# Side-chain replacements in a nanobody against a DUF1491 protein

The target is a DUF1491 family protein from *Cohaesibacter*.

Target sequence: MRLTSDLWVSAYLRRRNSAGKPSVLVRRGAKEAGAIFVRVDRLDGTHDLYEPASQLSYSEDNSRQGDRLFRRCLEAVSTFDIMDRLEKEAKFDSDFWVVETECADAGHDLMLADD

Starting nanobody, numbered sequentially along the chain: QVQLQESGGGLVQAGGSLRLSCTTSGFTISDYELSWFRQAPGEEREFVGRIWWDDGDTRYADSVKGRFTISRDNAKNTFYLQMNSLKTEDTAVYYCAAANFYLMESYWGQGTQVTVSS

Structure prediction before any mutation:
């Protein structure tokens, strides 16, 4: 069984903050199935944005485990670039979540789609 | 009420210089990322450069690096775009902007026209 979006976000934020990686909820979305976007602070003045991976990226195994897969859609960009992307998302679906976390290297704890 | 107002646009010959100003009010400027953008007719809006208000650190698009400089005046709540060695491809409407990601807020000025003649 896949976690609802609110429980996934809650667990992610708790895990990151307990590991000493400051993380915050920026935008609340739909409780059950709101899409989850993650902004990663690269600690160099730029940010990455991760979006939900397409349903085509899921295998039978990770679908059964209830994994949420992500894909990096923006790399090393400004806050304006991220907000522009999210404004476009809001025109399509306004019920999405936004969280932010710090990442030193590959330590963002997101499950990534194979690409 | 939040306001950003550009000034200083105009007509200039290629190779010349121009300084744009963005005067801000209605928000705590140090909480915001401050940027210049430009848009030529028929083109998408293009990032020009950014300043972090608190330490004055700047970043520029490759197309303007070495020619454009962003600075600030804390006492006037104003930041500037100094444009040197202007080229005809710099012709555009220039916008200043401020963003705060944690509030999901962004604000834009109305734009000022810069025209570089050959």
């Amino acid at each position: 069984m896949r976690l609802t979006s609110d429980l996934w976000v809650s667990a992610y934020l708790r895990r990151r903050n307990s590991a000493g990686k400051p993380s915050v909820l920026v935008r609340r979305g739909a409780k059950e199935a709101g899409a989850i976007f993650v902004r990663v602070d690269r600690l160099d003045g730029t940010h990455d944005l991760y979006e939900p991976a397409s349903q085509l990226s899921y295998s039978e195994d990770n679908s059964r485990q209830g994994d949420r897969l992500f894909r990096r859609c923006l790399e090393a960009v400004s806050t304006f670039d991220i907000m522009d992307r999210l404004e476009k998302e809001a025109k399509f679906d306004s019920d999405f979540w936004v969280v932010e976390t710090e990442c030193a290297d590959a330590g963002h704890d997101l499950m990534l789609a194979d690409d | 009420q939040v306001q950003l107002q550009e000034s200083g646009g105009g007509l200039v010959q290629a190779g010349g210089s121009l300084r744009l100003s963005c005067t801000t009010s209605g928000f705590t400027i140090s909480d915001y990322e401050l940027s210049w953008f430009r848009q030529a007719p028929g083109e998408e809006r293009e990032f020009v450069g950014r300043i972090w208000w608190d330490d004055g650190d700047t970043r520029y698009a490759d197309s303007v690096k070495g020619r454009f400089t962003i600075s600030r005046d804390n006492a006037k709540n104003t930041f500037y775009l100094q444009m040197n060695s202007l080229k005809t491809e710099d012709t555009a409407v220039y916008y200043c902007a401020a963003a705060n990601f944690y509030l999901m807020e962004s604000y834009w000025g109305q734009g000022t026209q810069v025209t570089v003649s050959s």

Every structure and outcome here comes from computed predictions, not from measurements.

## 1. p.Glu33Tyr and p.Phe101Asp

The starting nanobody is our template, the best design so far, to which replacements are made. Its Glu33, in CDR1, hydrogen-bonds to target Thr79 and touches Phe80. Its Phe101, in CDR3, lies among target Val26, Arg39, Thr79, Ile82, Leu86, Val98 and Glu100.

Predicted affinity is much lower, and the mutant has no reliably modelled pose. Placing a carboxylate on a largely nonpolar patch is probably costly, though either replacement could be responsible.

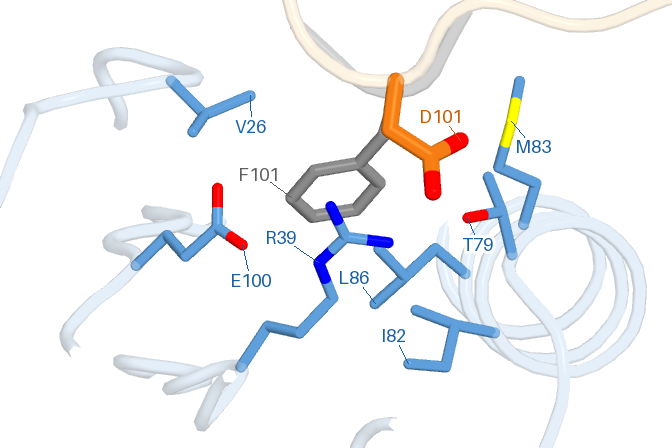
Binder p.Phe101Asp overlaid on the template's pose, with the old side chain gray, the new one orange, and target residues including Val26, Ile82 and Leu86 blue. Dashes in these pictures mark polar contacts in a single prediction; the text goes by what most predictions agree on, which may be fewer bonds.

## 2. p.Glu33Val and p.Tyr102His

Here the binder's Glu33, partner of target Thr79, changes along with CDR3 Tyr102, which touches target Val24 and hydrogen-bonds to Glu100.

The pair is predicted to be severely damaging, and no dependable complex emerges. Valine cannot make glutamate's side-chain hydrogen bonds, and histidine may fall short of tyrosine's reach.

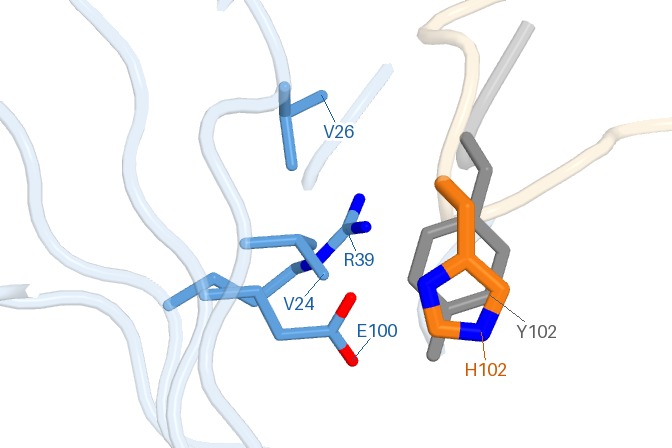
Binder p.Tyr102His with target Val24, Val26, Arg39 and Glu100.

## 3. p.Ala99Lys and p.Phe101Pro

Both positions lie in the binder's CDR3: Ala99 rests against target Phe80, while Phe101 covers the patch around target Ile82.

This mutant has far lower predicted affinity, and its placement is uncertain. Lysine may be too long and polar for alanine's niche, while proline removes the aromatic ring and constrains the loop.

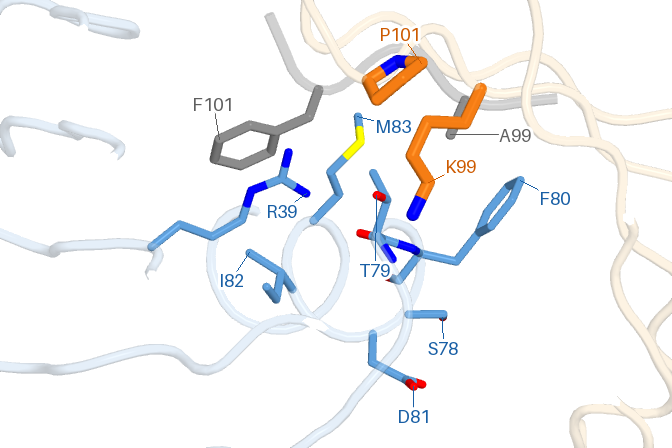
Binder p.Ala99Lys and p.Phe101Pro overlaid on the template's pose, near target Thr79, Phe80 and Ile82.

## 4. p.Glu33Trp and p.Ala99Tyr

Aromatic rings replace binder Glu33 and Ala99, both of which touch target Phe80.

Predicted affinity again ends up much lower. With no trustworthy pose to inspect, we can only suspect crowding around target Phe80 or the loss of hydrogen bonds to Thr79.

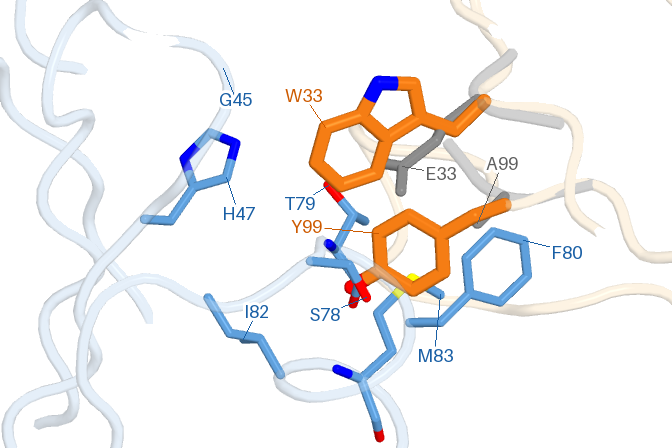
Binder p.Glu33Trp and p.Ala99Tyr overlaid on the template's pose, near target Thr79, Phe80 and Met83.

## 5. p.Ala99Leu and p.Met104Leu

Two CDR3 residues become leucine: Ala99, beside target Phe80, and Met104, which contacts target Val26 and Leu86.

The combination is predicted to be damaging, and the binding geometry is unresolved. Both positions stay nonpolar, which suggests a problem of size or shape. Position 99 grows considerably, but the pair does not separate the effects.

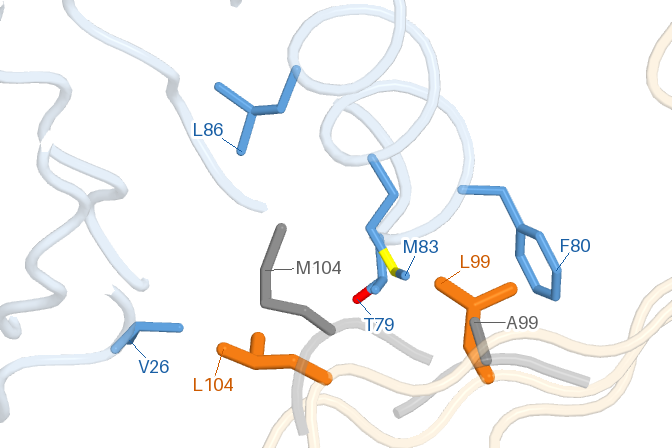
Binder p.Ala99Leu and p.Met104Leu overlaid on the template's pose, near target Val26, Phe80 and Leu86.

## 6. p.Phe101Arg

Binder Phe101, whose ring meets target Val26, Arg39, Ile82 and their neighbours, now changes alone.

Predicted affinity is far lower, with no convincing pose. Arginine brings positive charge toward nonpolar side chains and target Arg39, so the likely requirement here is a hydrophobic ring.

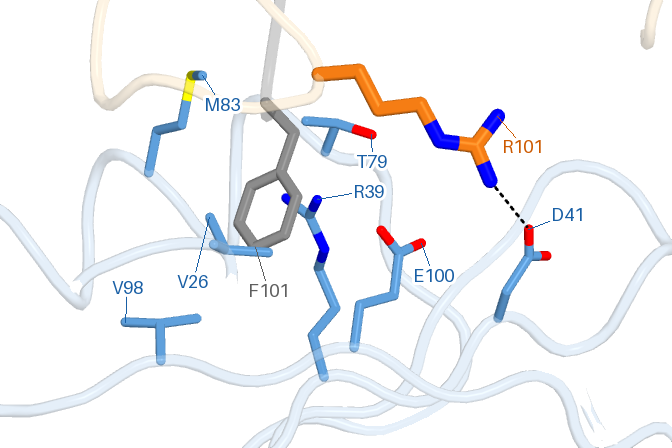
Binder p.Phe101Arg with target Val26, Arg39, Thr79 and Glu100.

## 7. p.Glu33Met

Methionine replaces binder Glu33, whose hydrogen bonds to target Thr79 include one to the backbone.

This single replacement is predicted to be highly damaging, and the nanobody cannot be placed reliably. Methionine is roughly as long as glutamate, which suggests that the carboxylate matters more than filling the space.

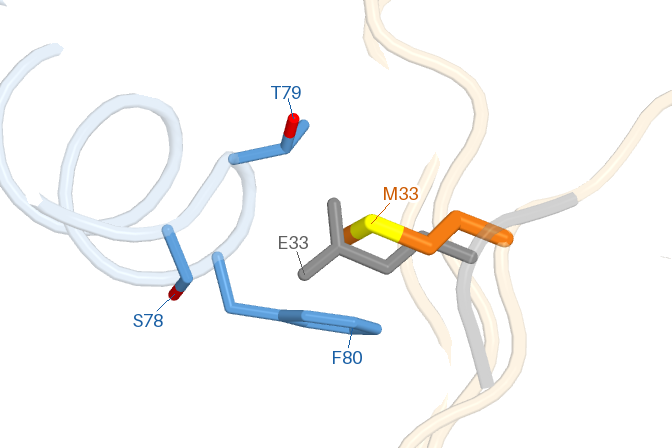
Binder p.Glu33Met with target Ser78, Thr79 and Phe80.

## 8. p.Arg50Asn

Arg50, in the binder's CDR2, only grazes target Gly45, Thr46 and Ser78.

Predicted affinity is higher, and this mutant becomes the template. Asn50 makes no persistent contact with the target, so new contacts do not explain the gain. Perhaps it helps to remove a bulky charge that has no partner in this pose.

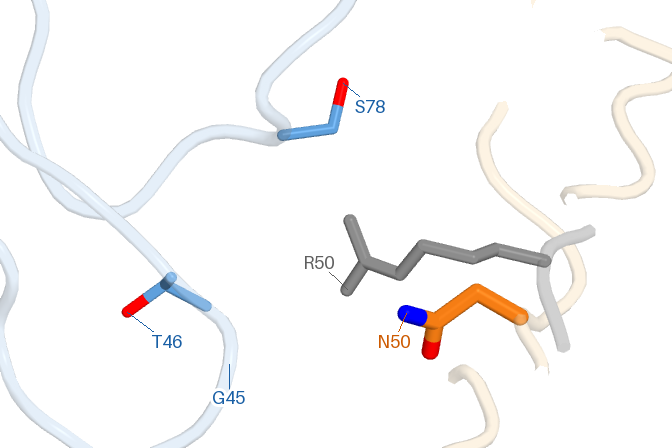
Binder p.Arg50Asn with target Gly45, Thr46 and Ser78.

## 9. p.Asn100Trp and p.Phe101His

In CDR3, Asn100 just brushes target Met83, whereas binder Phe101 packs broadly against target residues including Val26, Ile82 and Met83.

The mutant's predicted affinity is much lower, and its pose is uncertain. Histidine's smaller, more polar ring may suit the patch poorly, although the bulky tryptophan could also be at fault.

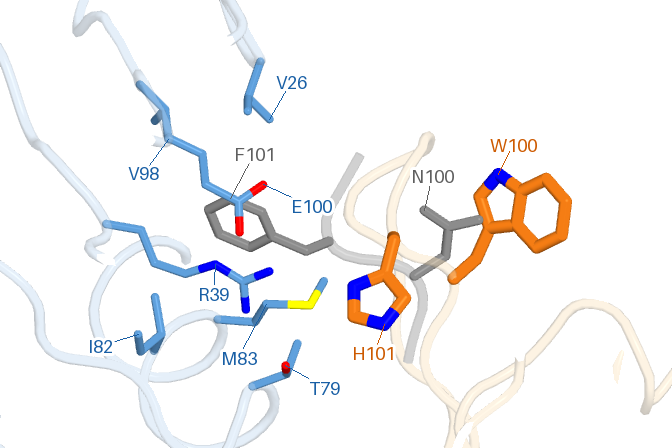
Binder p.Asn100Trp and p.Phe101His overlaid on the template's pose, near target Val26, Ile82 and Met83.

## 10. p.Trp52Arg

Binder Trp52, in CDR2, lies against Gly45 in a target loop.

The replacement is predicted to be tolerated, with essentially no change, so the template keeps tryptophan. Arg52 retains the contact and adds a salt bridge to target Asp41, while binder Phe101 picks up target Leu86. These gains may merely offset the lost ring and the cost of stripping water from charges.

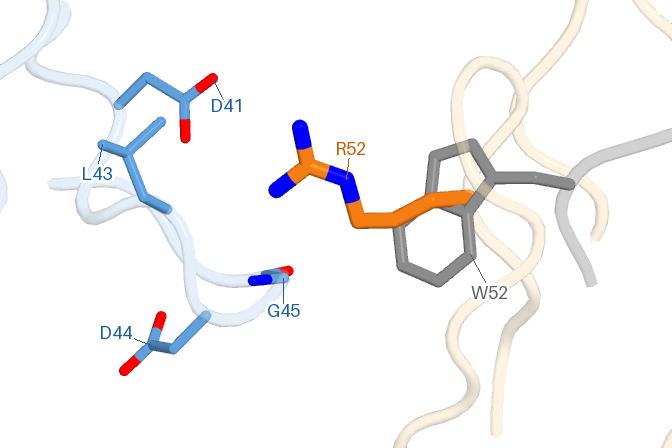
Binder p.Trp52Arg with target Asp41, Leu43, Asp44 and Gly45.

## 11. p.Tyr102Asp and p.Met104Leu

In the template's CDR3, Tyr102 engages target Val24 and Glu100, and Met104 leans on target Val26 and Leu86.

Predicted affinity is much higher, and both replacements enter the template. Binder Asp102 forms a backbone hydrogen bond with target Arg27, and Leu104 nestles against target Arg27, Met83 and Phe96.

The pose also shifts. Binder Glu33 gains a salt bridge to target Arg39, and framework Phe37 and Phe47 reach target Ser78 and Gly45, respectively. Binder Phe101 gives up target Val26, Val98 and Glu100. The benefit plausibly comes from this overall reseating, and neither replacement can be credited alone.

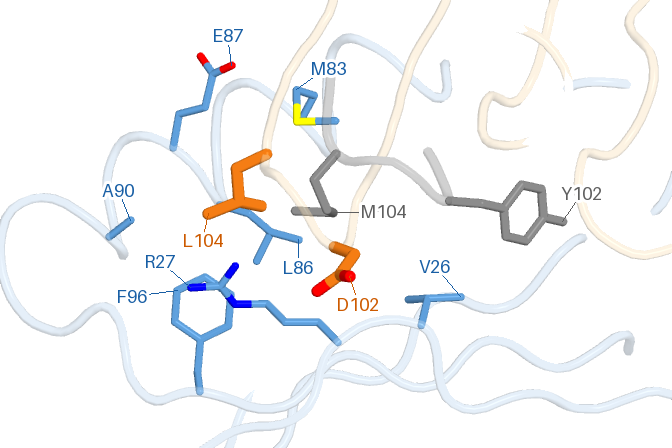
Binder p.Tyr102Asp and p.Met104Leu with target Val26, Arg27, Met83, Leu86 and Phe96.

## 12. p.Asn50Arg and p.Arg59Leu

In CDR2, Asn50 has no lasting partner on the target. Binder Arg59 forms salt bridges with target Asp41 and Glu102 and touches Leu43.

Together the replacements are predicted to be advantageous, and both are carried forward. Binder Arg50 takes over the bridge to target Asp41, while Leu59 keeps a nonpolar contact with target Leu43. The arginine removed in mutant 8 thus returns with a partner, probably helped by the shifted pose, though its own contribution is not isolated.

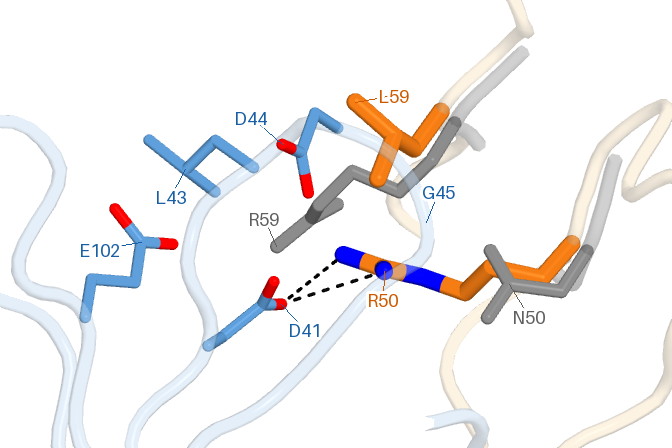
Binder p.Asn50Arg and p.Arg59Leu with target Asp41, Leu43 and Glu102.

## 13. p.Ser106Gly

Binder Ser106, in CDR3, sits against Phe80 and Met83 on the target's helix.

With glycine, predicted affinity is far lower. Both contacts become marginal, and binder Trp53 loses target Val26 as binder Phe101 regains it. Deleting the side chain probably loosens the packing and makes the loop more flexible.

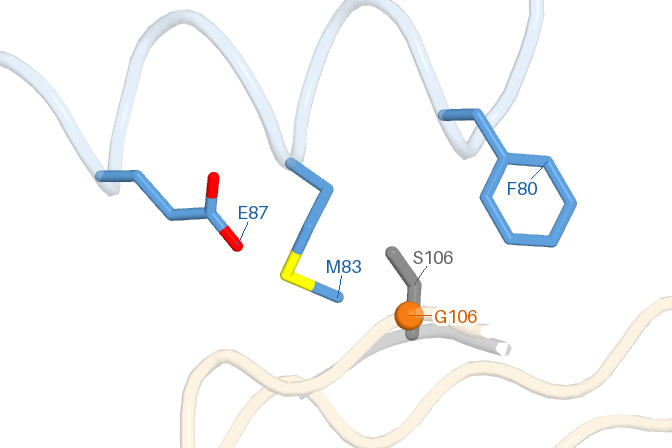
Binder p.Ser106Gly with target Phe80, Met83 and Glu87.

## 14. p.Ser106Thr

The same binder serine, next to target Phe80 and Met83, now gains a methyl group.

This is predicted to be strongly damaging. Thr106 keeps both contacts, so they do not explain the loss, but binder Trp53 again parts from target Val26. The position may need serine's exact size to seat the nanobody well.

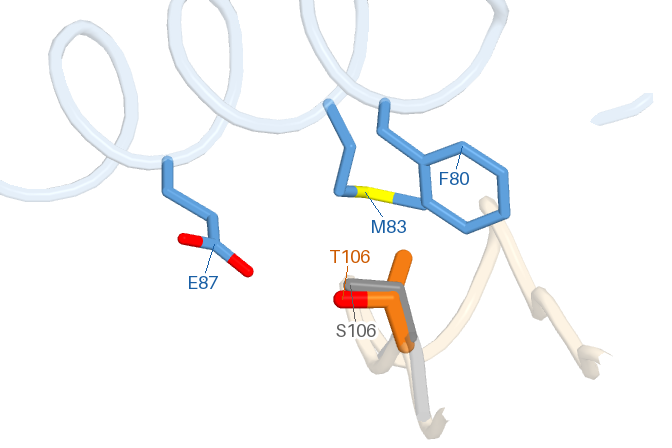
Binder p.Ser106Thr with target Phe80, Met83 and Glu87.

## 15. p.Trp52Arg

In the current template, binder Trp52 rests on Glu100 in a target strand.

Predicted affinity is higher, making this mutant the template. Arg52 forms a salt bridge with target Glu100, which apparently outweighs two like-charge approaches: binder Arg52 near target Arg39, and binder Glu33 near target Glu100. The same replacement was neutral in mutant 10, so its value seems to depend on the neighbours that the pose provides.

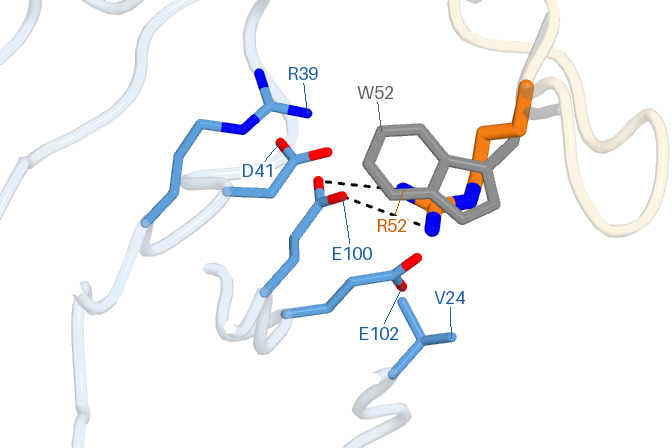
Binder p.Trp52Arg with target Arg39, Asp41, Glu100 and Glu102.

## 16. p.Ala98Leu and p.Ala99Val

Two CDR3 alanines are enlarged: Ala98 scarcely reaches target Phe80, while Ala99 presses directly against it.

Predicted affinity is much lower, no credible pose is found, and the template is unchanged. Crowding would fit every larger residue tried at binder position 99, although that position is never changed alone.

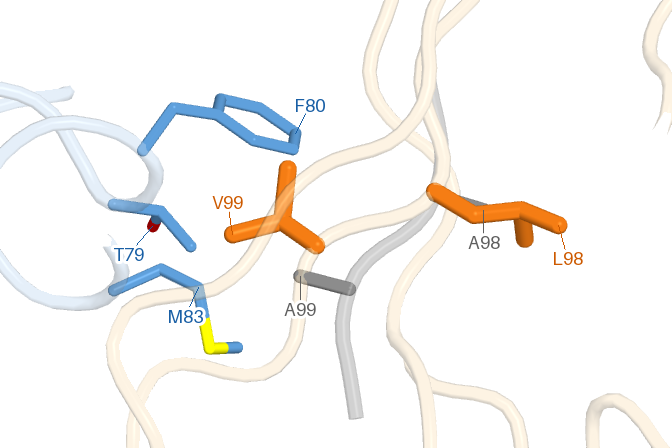
Binder p.Ala98Leu and p.Ala99Val overlaid on the template's pose, near target Thr79, Phe80 and Met83.

## What the target asks of a binder

The best design is mutant 15, with a confidently modelled interface and far higher predicted affinity than the start. It carries p.Trp52Arg, p.Arg59Leu, p.Tyr102Asp and p.Met104Leu, with position 50 back at arginine.

Final sequence: QVQLQESGGGLVQAGGSLRLSCTTSGFTISDYELSWFRQAPGEEREFVGRIRWDDGDTLYADSVKGRFTISRDNAKNTFYLQMNSLKTEDTAVYYCAAANFDLLESYWGQGTQVTVSS

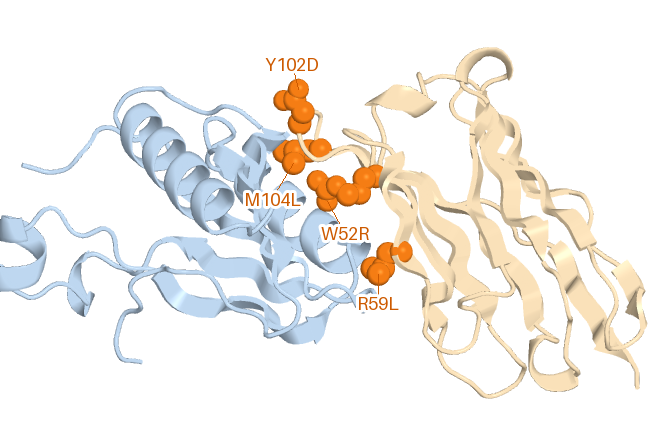
The whole final complex, with the target pale blue, the binder pale orange and side chains that differ from the start as orange spheres.

The predictions favor a nonpolar core on the target's helix and adjoining strands. Binder Phe101 covers target Val26, Ile82, Met83 and Leu86. Target Phe80 is enclosed by the binder's small Ala97, Ala99 and Ser106 and its aromatic Phe37 and Trp108. Binder Asp102 and Leu104 are favored as a pair beside target Arg27.

Around this core, the predictions favor complementary charges: binder Glu33 for target Arg39, with a hydrogen bond to Thr79, and binder Arg50 and Arg52 for target Asp41 and Glu100. Binder Leu59 adds packing against target Leu43.

They disfavor removing the binder's carboxylate at 33, putting polar or charged residues at 101, changing Ser106 even to glycine or threonine and, less certainly, adding bulk at 99.